The target is a Knr4/Smi1-like domain-containing protein from Micromonosporaceae, and the sequence used here may represent just one domain of it. Its binding site is made largely of loops, with contributions from strands and a helix.

Target sequence: MPYYQPQQPASAQNLARLEERVGRTLPASYRDHLLQQDGGRMDNNDQYLHTVFSVGDVKPIASIFSRLDTFAGRVPEWLLPVARDEGGNLFALSLREKDFGSVWFWDHEFEADEGEPPTEDNIRLITSDWATFIQSMNPITI

Starting binder, an 81-residue miniprotein: SEFDDYLEHRAEHFLALYNRLRELIGDDDPGAEALAKAKEEFTAIYAATKAGDLDEDDFEERSSSILYRLFKMLRYRLRQQ

The predicted pose of the binder on its target:
């Protein structure tokens, strides 16, 4: 994992809080990831992923709970935002049955206008699960 | 501190990107002015953060904007070949 600063594992209690907030169990590979380290800042990588959001008591910019509030009504309801890139875009997990736990990119530049419901015009599928996505990330070669 | 390590990590990354783009962009290229401005911007927010005049979340957001612009410039230049 390309975290360059250690963070504590997520607590089972905080994972349960997130599951209660979203109304279902979390995708297994994502849950396991947070049990190893509860989010944090990633080293430079080819997905430009900056932060995986934490389920703990952290600053709003790094809190999955604060991010859910901020993006409510802006992201399709079946997507759980779990990380951001350098450009303000999101990596999100599908919570719907047909592709549960799949990883999607949400492009901030093309989101629906303020006051309009979210569309699916600015999302794209990346991988089938979180573990596959993390394993596919590489250091940036400059 | 944890933030100090982050600050230096970001500065190192910025300089690597800047130097790479300097190799690809000639002085007469419109990108040279944009690259010079990005360096001025990063230098300013770095200095302001060290001085306590810019808070850590603002530095994080502003440095992300600058680095993302440089990545887009690099991608464009590499695909131009």
């Amino acid at each position: 994992m390309p975290y360059y600063q250690p963070q504590q594992p997520a607590s089972a209690q905080n994972l349960a809080r997130l599951e209660e907030r979203v109304g279902r169990t979390l995708p297994a590979s994502y849950r396991d990831h947070l049990l190893q380290q509860d989010g944090g800042r990633m080293d430079n990588n080819d997905q430009y992923l900056h932060t995986v959001f934490s389920v703990g008591d952290v600053k709003p910019i790094a809190s999955i709970f604060s991010r859910l509030d901020t993006f409510a009504g802006r992201v399709p309801e079946w997507l759980l935002p779990v990380a951001r890139d350098e450009g303000g875009n999101l990596f999100a997990l599908s919570l719907r049955e047909k592709d549960f736990g799949s990883v999607w990119f949400w492009d901030h530049e093309f989101e629906a206008d303020e006051g309009e419901p979210p569309t699916e015009d600015n999302i794209r599928l990346i991988t089938s699960d979180w573990a596959t996505f993390i394993q596919s990330m590489n250091p940036i070669t400059i | 501190s944890e933030f100090d390590d982050y600050l230096e990590h970001r500065a190192e990354h910025f300089l690597a990107l800047y130097n790479r783009l300097r190799e690809l962009i000639g002085d007469d290229d419109p990108g040279a002015e944009a690259l010079a401005k990005a360096k001025e911007e990063f230098t300013a927010i770095y200095a302001a953060t060290k001085a306590g005049d810019l808070d850590e979340d603002d530095f994080e957001e502003r440095s992300s904007s600058i680095l993302y612009r440089l990545f887009k410039m690099l991608r464009y230049r590499l695909r131009q070949q």

The site combines charged and polar target residues, including Arg41, Asp43, Asn44, His50, Lys59, Arg84 and Glu86, with the more hydrophobic surfaces of Tyr4, Tyr48, Ile61, Ile140 and Ile142. The binder meets them with its first and third helices. All structures and outcomes described here are computed, and none has been measured. Each candidate is built on the working design, the best found up to that point, and compared with it.

R10K+L17Q+D57E+F71L, compared with the starting design, is predicted to reduce affinity sharply. Lys10 keeps the salt bridge to the target's Glu86, but Gln17 gives up a marginal contact with Ile142, and Glu57 rests against Ile61 instead of pairing with Lys59. Leu71 retains the target's Tyr48 while losing Ile140, and the binder's His13 separates from Asn44. The cost cannot be assigned to any one substitution.

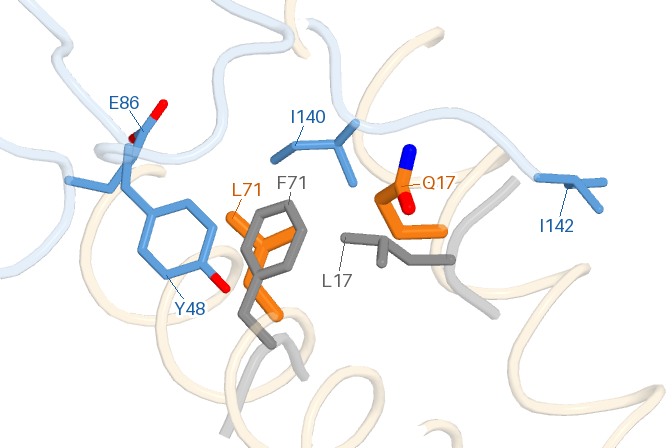
F71L and L17Q near the target's Tyr48, Ile140 and Ile142, with old side chains in gray, new ones in orange and target residues in blue. Throughout, dashed lines are the polar contacts of just the one model drawn; the text counts only contacts that most of the models share.

With E2M+R10I+E60Q+F71T, the binder is expected to bind far less tightly. No reliable complex emerges, so only the original contacts can be read. The binder's Glu2 hydrogen-bonds to the target's Gln5 and Gln7, Arg10 pairs with Glu86, Glu60 with both Arg41 and Arg84, and Phe71 covers Tyr48 and Ile140. Removing three charges and an aromatic ring plausibly strips away too much at once.

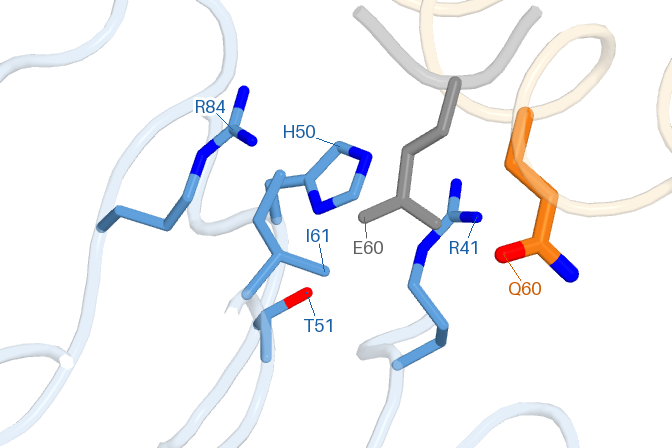
E60Q among the target's Arg41, His50 and Arg84.

Y6W may leave the binder about as potent as the working design, according to the prediction. The binder's Tyr6 lies against the target's Arg41 and His50 and hydrogen-bonds to the latter. Tryptophan keeps the packing and extends it to Tyr4, while the binder's Glu60 now supplies a hydrogen bond to His50. These gains appear to balance the loss of the Glu2 hydrogen bonds and of the salt bridge from Asp57 to the target's Lys59. The substitution is not adopted.

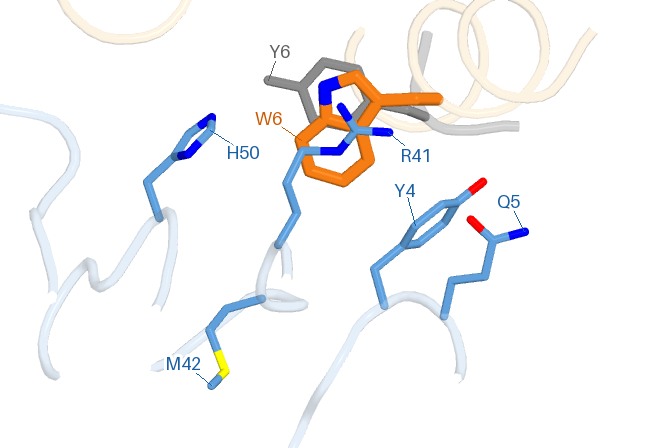
Y6W beside the target's Tyr4, Arg41 and His50.

With D5A+E60H applied, modelled binding is greatly reduced, and the binder has no dependable placement. Its Asp5 only grazes the target's Gln5, whereas Glu60 bridges two arginines. Histidine cannot offer them a negative charge, which makes E60H the likelier cause, although the pair does not isolate it.

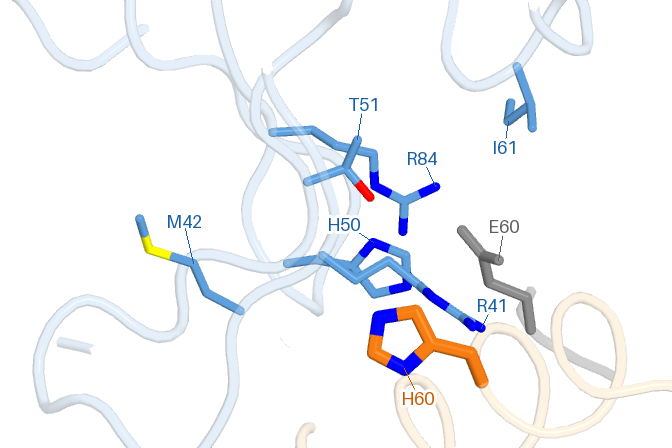
E60H with the target's Arg41, His50 and Arg84.

R20L+E56D+E60F+S64K is predicted to lower affinity severely, again leaving the complex unresolved. In the working design, the binder's Arg20 leans on the target's Ile142, Glu56 pairs with Lys59, and Ser64 hydrogen-bonds to Glu86. Exchanging the Glu60 carboxylate for a ring while placing a long lysine one helical turn away probably suits the target's arginines poorly, in both charge and bulk.

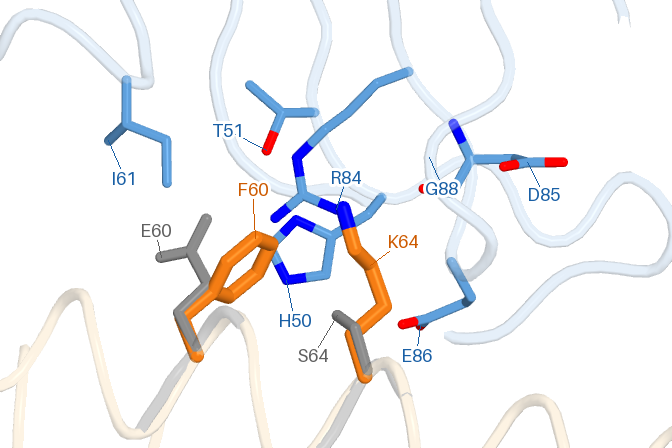
E60F and S64K laid onto the earlier design's pose, near the target's His50, Arg84 and Glu86.

With H9Q, the binder is expected to bind much less tightly. Like histidine, glutamine packs against the target's Tyr4 and hydrogen-bonds to Asp43, so the local contacts do not explain the decline. Farther away, the binder's Glu2 loses its hydrogen bonds and Phe71 leaves Ile140. The rigid imidazole may seat the first helix in a way that a flexible amide cannot.

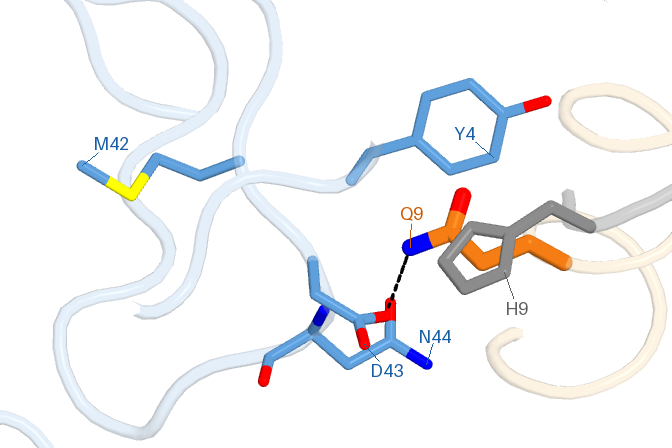
H9Q next to the target's Tyr4 and Asp43.

H13Y+E60Y may render the binder far less potent, and the prediction yields no trustworthy arrangement. The binder's His13 normally touches and hydrogen-bonds to the target's Asn44. Tyrosine is bulkier than either residue it replaces, and at position 60 its neutral hydroxyl is unlikely to compensate for two salt bridges.

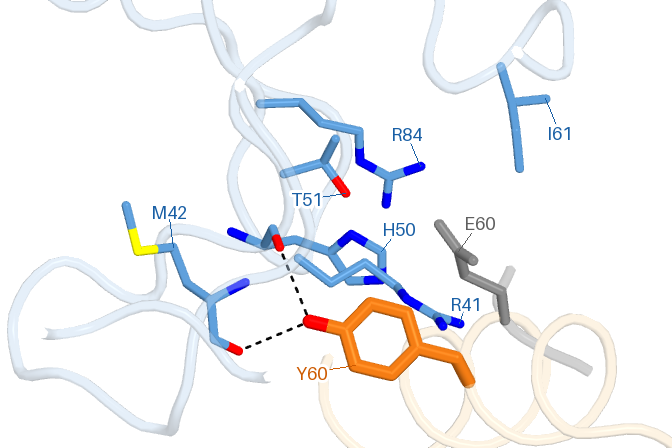
E60Y among the target's Arg41, His50 and Arg84.

With H9N+E60Q applied, computed binding falls steeply and the binder's position becomes uncertain. Asparagine lacks the ring that His9 presents to the target's Tyr4 and may be too short to reach Asp43. Glutamine preserves the shape of Glu60 but removes its charge, so it cannot form salt bridges with the target's arginines. Either change could be responsible.

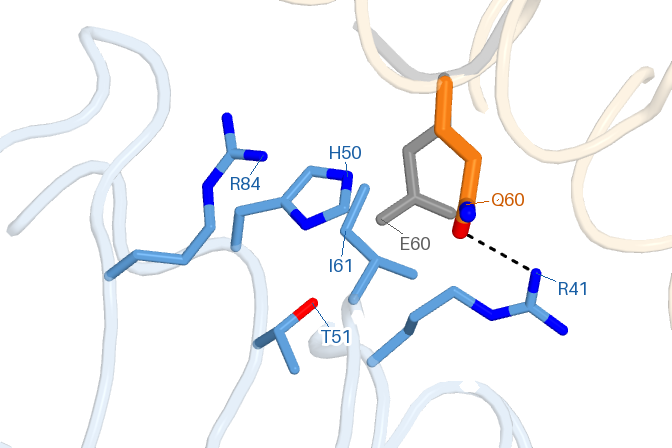
E60Q with the target's Arg41, His50 and Arg84.

R10H is predicted to reduce affinity greatly. The salt bridge from the binder's Arg10 to the target's Glu86 gives way to a hydrogen bond with Arg41, and the whole binder shifts. His13 now engages Glu86 and Leu17 meets Tyr48, while Glu2 detaches from Gln5 and Gln7. A short, mostly neutral histidine apparently cannot replace the reach and charge of arginine, even with new contacts forming elsewhere.

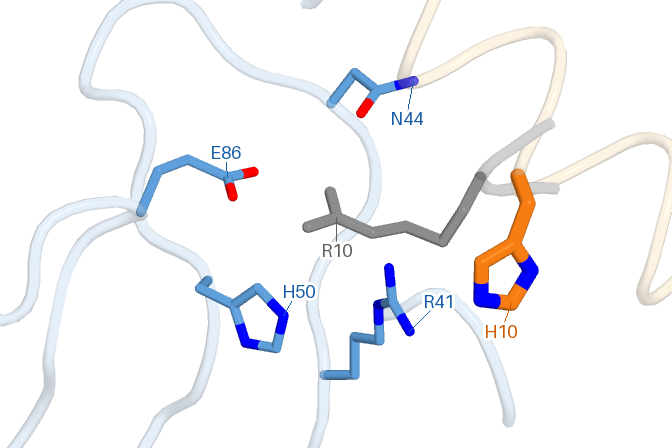
R10H near the target's Arg41, His50 and Glu86.

With Y6F, the binder is expected to bind far less tightly, and no convincing complex forms in the model. The only group removed is the hydroxyl, which accounts for the hydrogen bond to the target's His50. Since tryptophan is tolerated without that bond, the position seems to need either a polar attachment or a larger ring to make up for it. Phenylalanine offers neither.

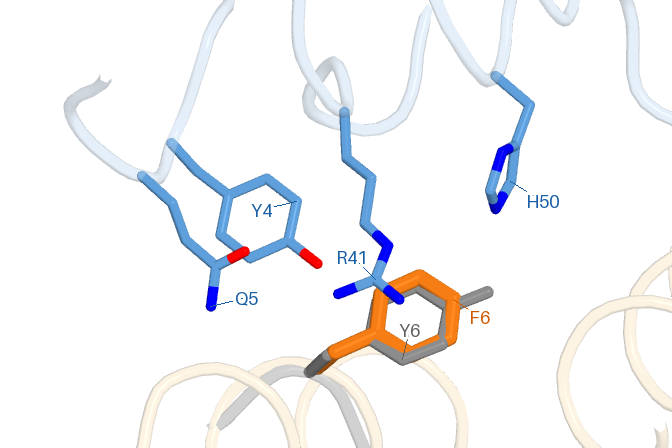
Y6F laid onto the earlier design's pose, beside the target's Tyr4, Arg41 and His50.

Y68F may render the binder more potent, by the computed comparison. On the third helix, Tyr68 rests on the target's Glu86 and Gly87 and hydrogen-bonds to Asn89. Phenylalanine gives up that bond, keeps the packing and adds Tyr48. The binder's Glu60 also gains contact with Ile61, although the His13 hydrogen bond and the Asp57 salt bridge disappear. Freed of its hydroxyl, the ring probably settles better into a hydrophobic environment. This candidate becomes the working design.

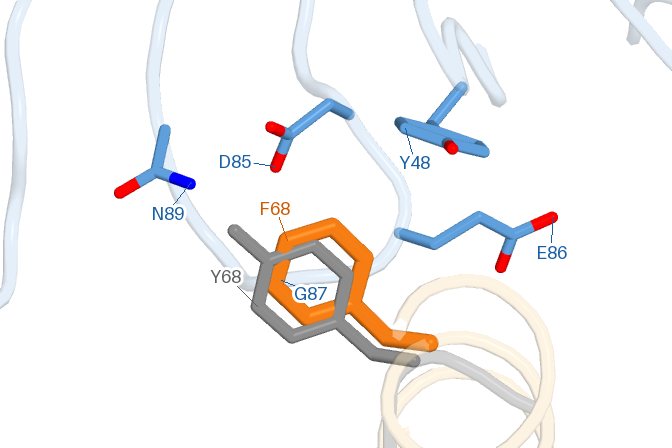
Y68F among the target's Tyr48, Glu86, Gly87 and Asn89.

With E2D+H9L applied, predicted binding is strongly reduced and no well-defined complex remains. Aspartate shortens the binder side chain that reaches toward the target's Gln5 and Gln7, and leucine cannot reproduce the hydrogen bond from His9 to Asp43. The result agrees with the earlier sensitivity of position 9, though E2D may contribute.

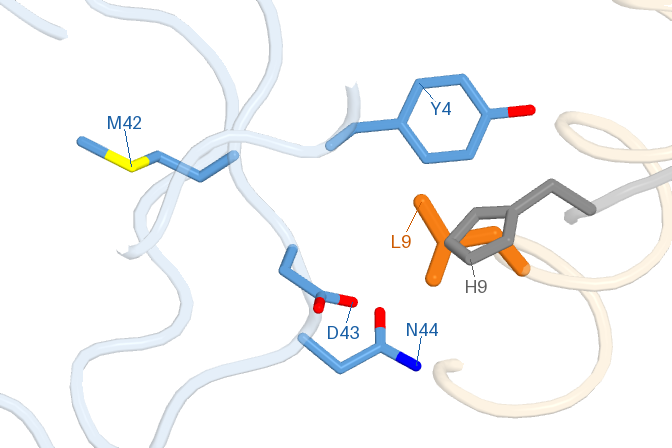
H9L beside the target's Tyr4 and Asp43.

F68L+F71L is predicted to roughly preserve affinity. Leu68 still touches the target's Tyr48 and Glu86 but no longer Gly87, and Leu71 keeps both Tyr48 and Ile140. The first helix gains packing against the target's Tyr4 and Asp43, while the binder's Glu2 and Glu61 each lose some. This patch seems to accept aliphatic side chains as well as aromatic ones. The working design stays as it is.

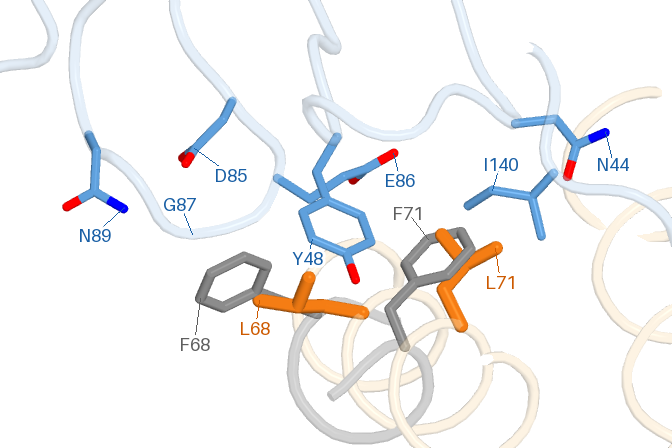
F68L and F71L with the target's Tyr48, Glu86 and Ile140.

With E2D+E56K+F68Y+L78H, the binder is expected to bind much more weakly, and its placement is unreliable. Besides shortening Glu2, this set undoes the favorable Y68F and puts a positive charge where the binder's Glu56 pairs with the target's Lys59, inviting repulsion. The binder's Leu78 has no lasting contact to lose. The individual costs cannot be separated.

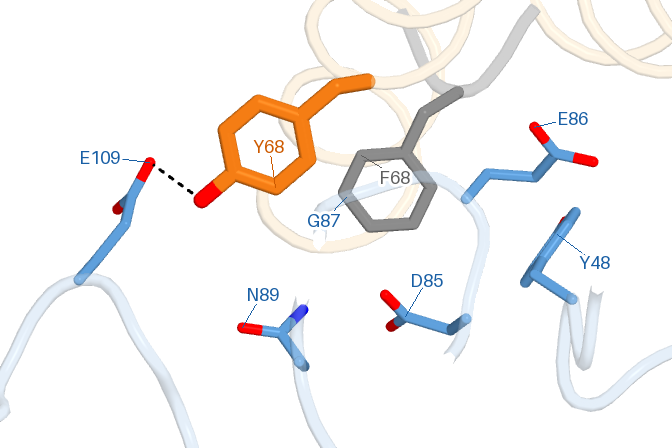
F68Y near the target's Tyr48, Glu86, Gly87 and Asn89.

R10H+R20M may render the binder far less potent, with the modelled complex left in doubt. Methionine could in principle stand in for the packing of Arg20 on the target's Ile142. R10H, however, is already costly alone, so the missing salt bridge to Glu86 is a plausible explanation.

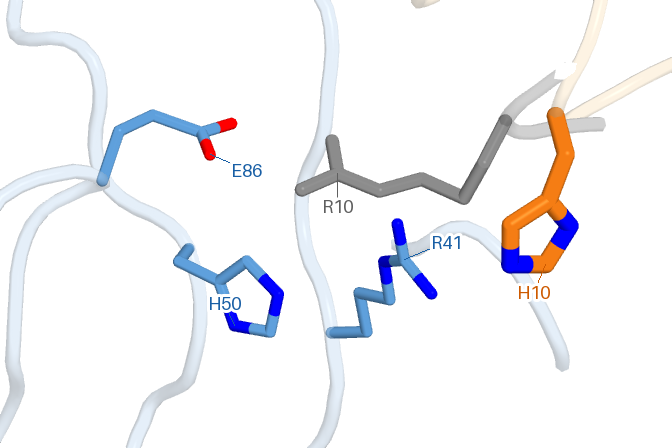
R10H with the target's Arg41, His50 and Glu86.

With D57E+F71L applied, predicted binding is enhanced. Position 57 packs against the target's Ile61 both before and after, and Leu71 holds Tyr48 while releasing Ile140. The binder's Arg75 gains contact with Asp46, and Glu2 and Glu61 lose packing, a balance that does not clearly explain the gain. Both substitutions are carried forward. Their presence in the first candidate suggests that its decline comes from R10K or L17Q, or that this pair depends on having Phe68.

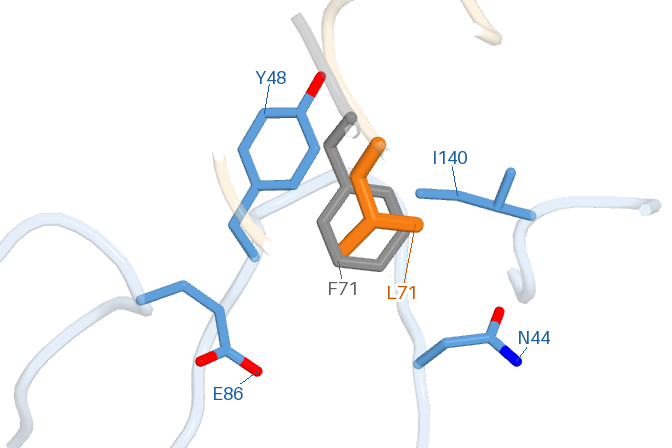
F71L near the target's Tyr48 and Ile140.

H13Q+E57D+E61L+L67I, compared with the new working design, is predicted to enhance affinity. Gln13 restores a hydrogen bond to the target's Asn44. The binder's Leu61 packs against the target's Ile61, a natural hydrophobic pairing where glutamate had no steady contact. Position 57 returns to aspartate and still touches Ile61, while Ile67 only brushes Glu86. In addition, the binder's Ser64 hydrogen-bonds to Arg84 and Leu71 regains Ile140, though Glu2 loses its backbone hydrogen bond. All four substitutions are kept, and the credit belongs to the group.

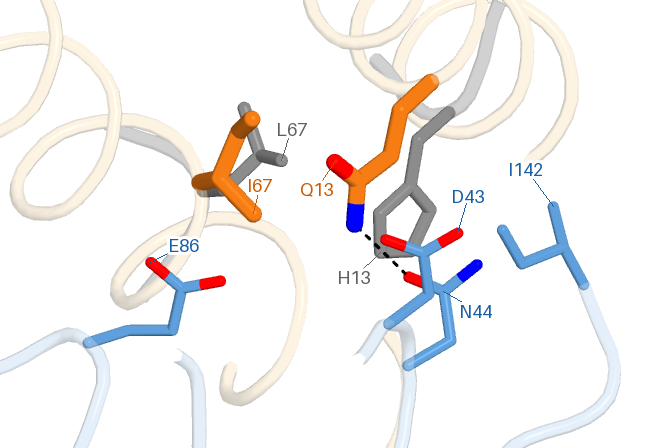
H13Q and L67I near the target's Asn44 and Glu86.

With E56W, the binder is expected to bind about as tightly. The salt bridge to the target's Lys59 is exchanged for packing against Lys59 and Arg41, whose long, positively charged side chains are good partners for an indole. The binder also adds contacts with His50, Thr51 and the Ile61 backbone. These appear only to offset the lost ion pair, and Glu56 is retained.

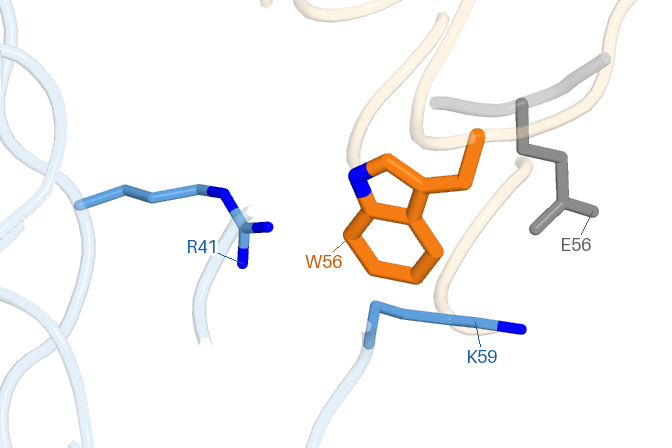
E56W against the target's Arg41 and Lys59.

The best design overall carries H13Q+E61L+L67I+Y68F+F71L relative to the start. It is predicted to bind far better than the starting design, and its interface is modelled with confidence.

Final sequence: SEFDDYLEHRAEQFLALYNRLRELIGDDDPGAEALAKAKEEFTAIYAATKAGDLDEDDFELRSSSIIFRLLKMLRYRLRQQ

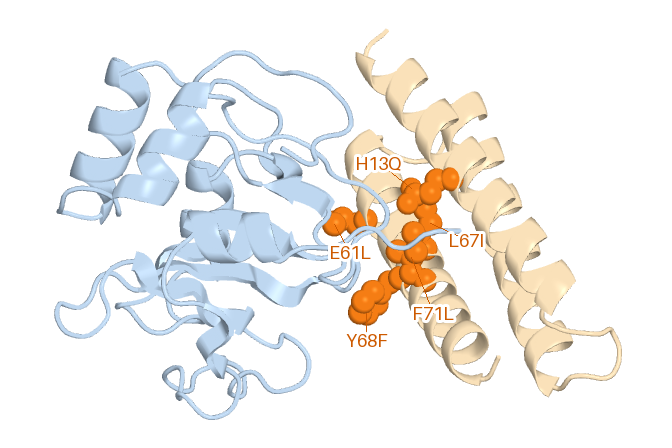
The whole final complex, with the target in pale blue, the binder in pale orange and the side chains that differ from the start as orange spheres.

The predictions favor a binder that matches the polar part of this site precisely. Its Glu60 should stay acidic to bridge the target's Arg41 and Arg84; every candidate that replaces it fares much worse, although each carries other substitutions too. Arg10 provides a long, positive partner for Glu86, His9 fits Tyr4 and Asp43, and position 6 takes tyrosine or tryptophan against Arg41 and His50. Glutamine at 13 and serine at 64 complete the network with hydrogen bonds to the target's Asn44, Arg84 and Glu86.

The hydrophobic contacts appear more adaptable. The predictions favor phenylalanine over tyrosine at binder position 68, beside the target's Tyr48, and accommodate leucine at 71 against Tyr48 and Ile140 and at 61 against Ile61. The binder's Leu17, Arg20 and Leu74 cover Ile142, Arg75 engages Asp46 and Tyr48, and position 56 can meet Lys59 with either glutamate or tryptophan. The changes to avoid are those that remove the charge at 10 or 60, and the seemingly mild Y6F and H9Q, each of which alone carries a large predicted cost.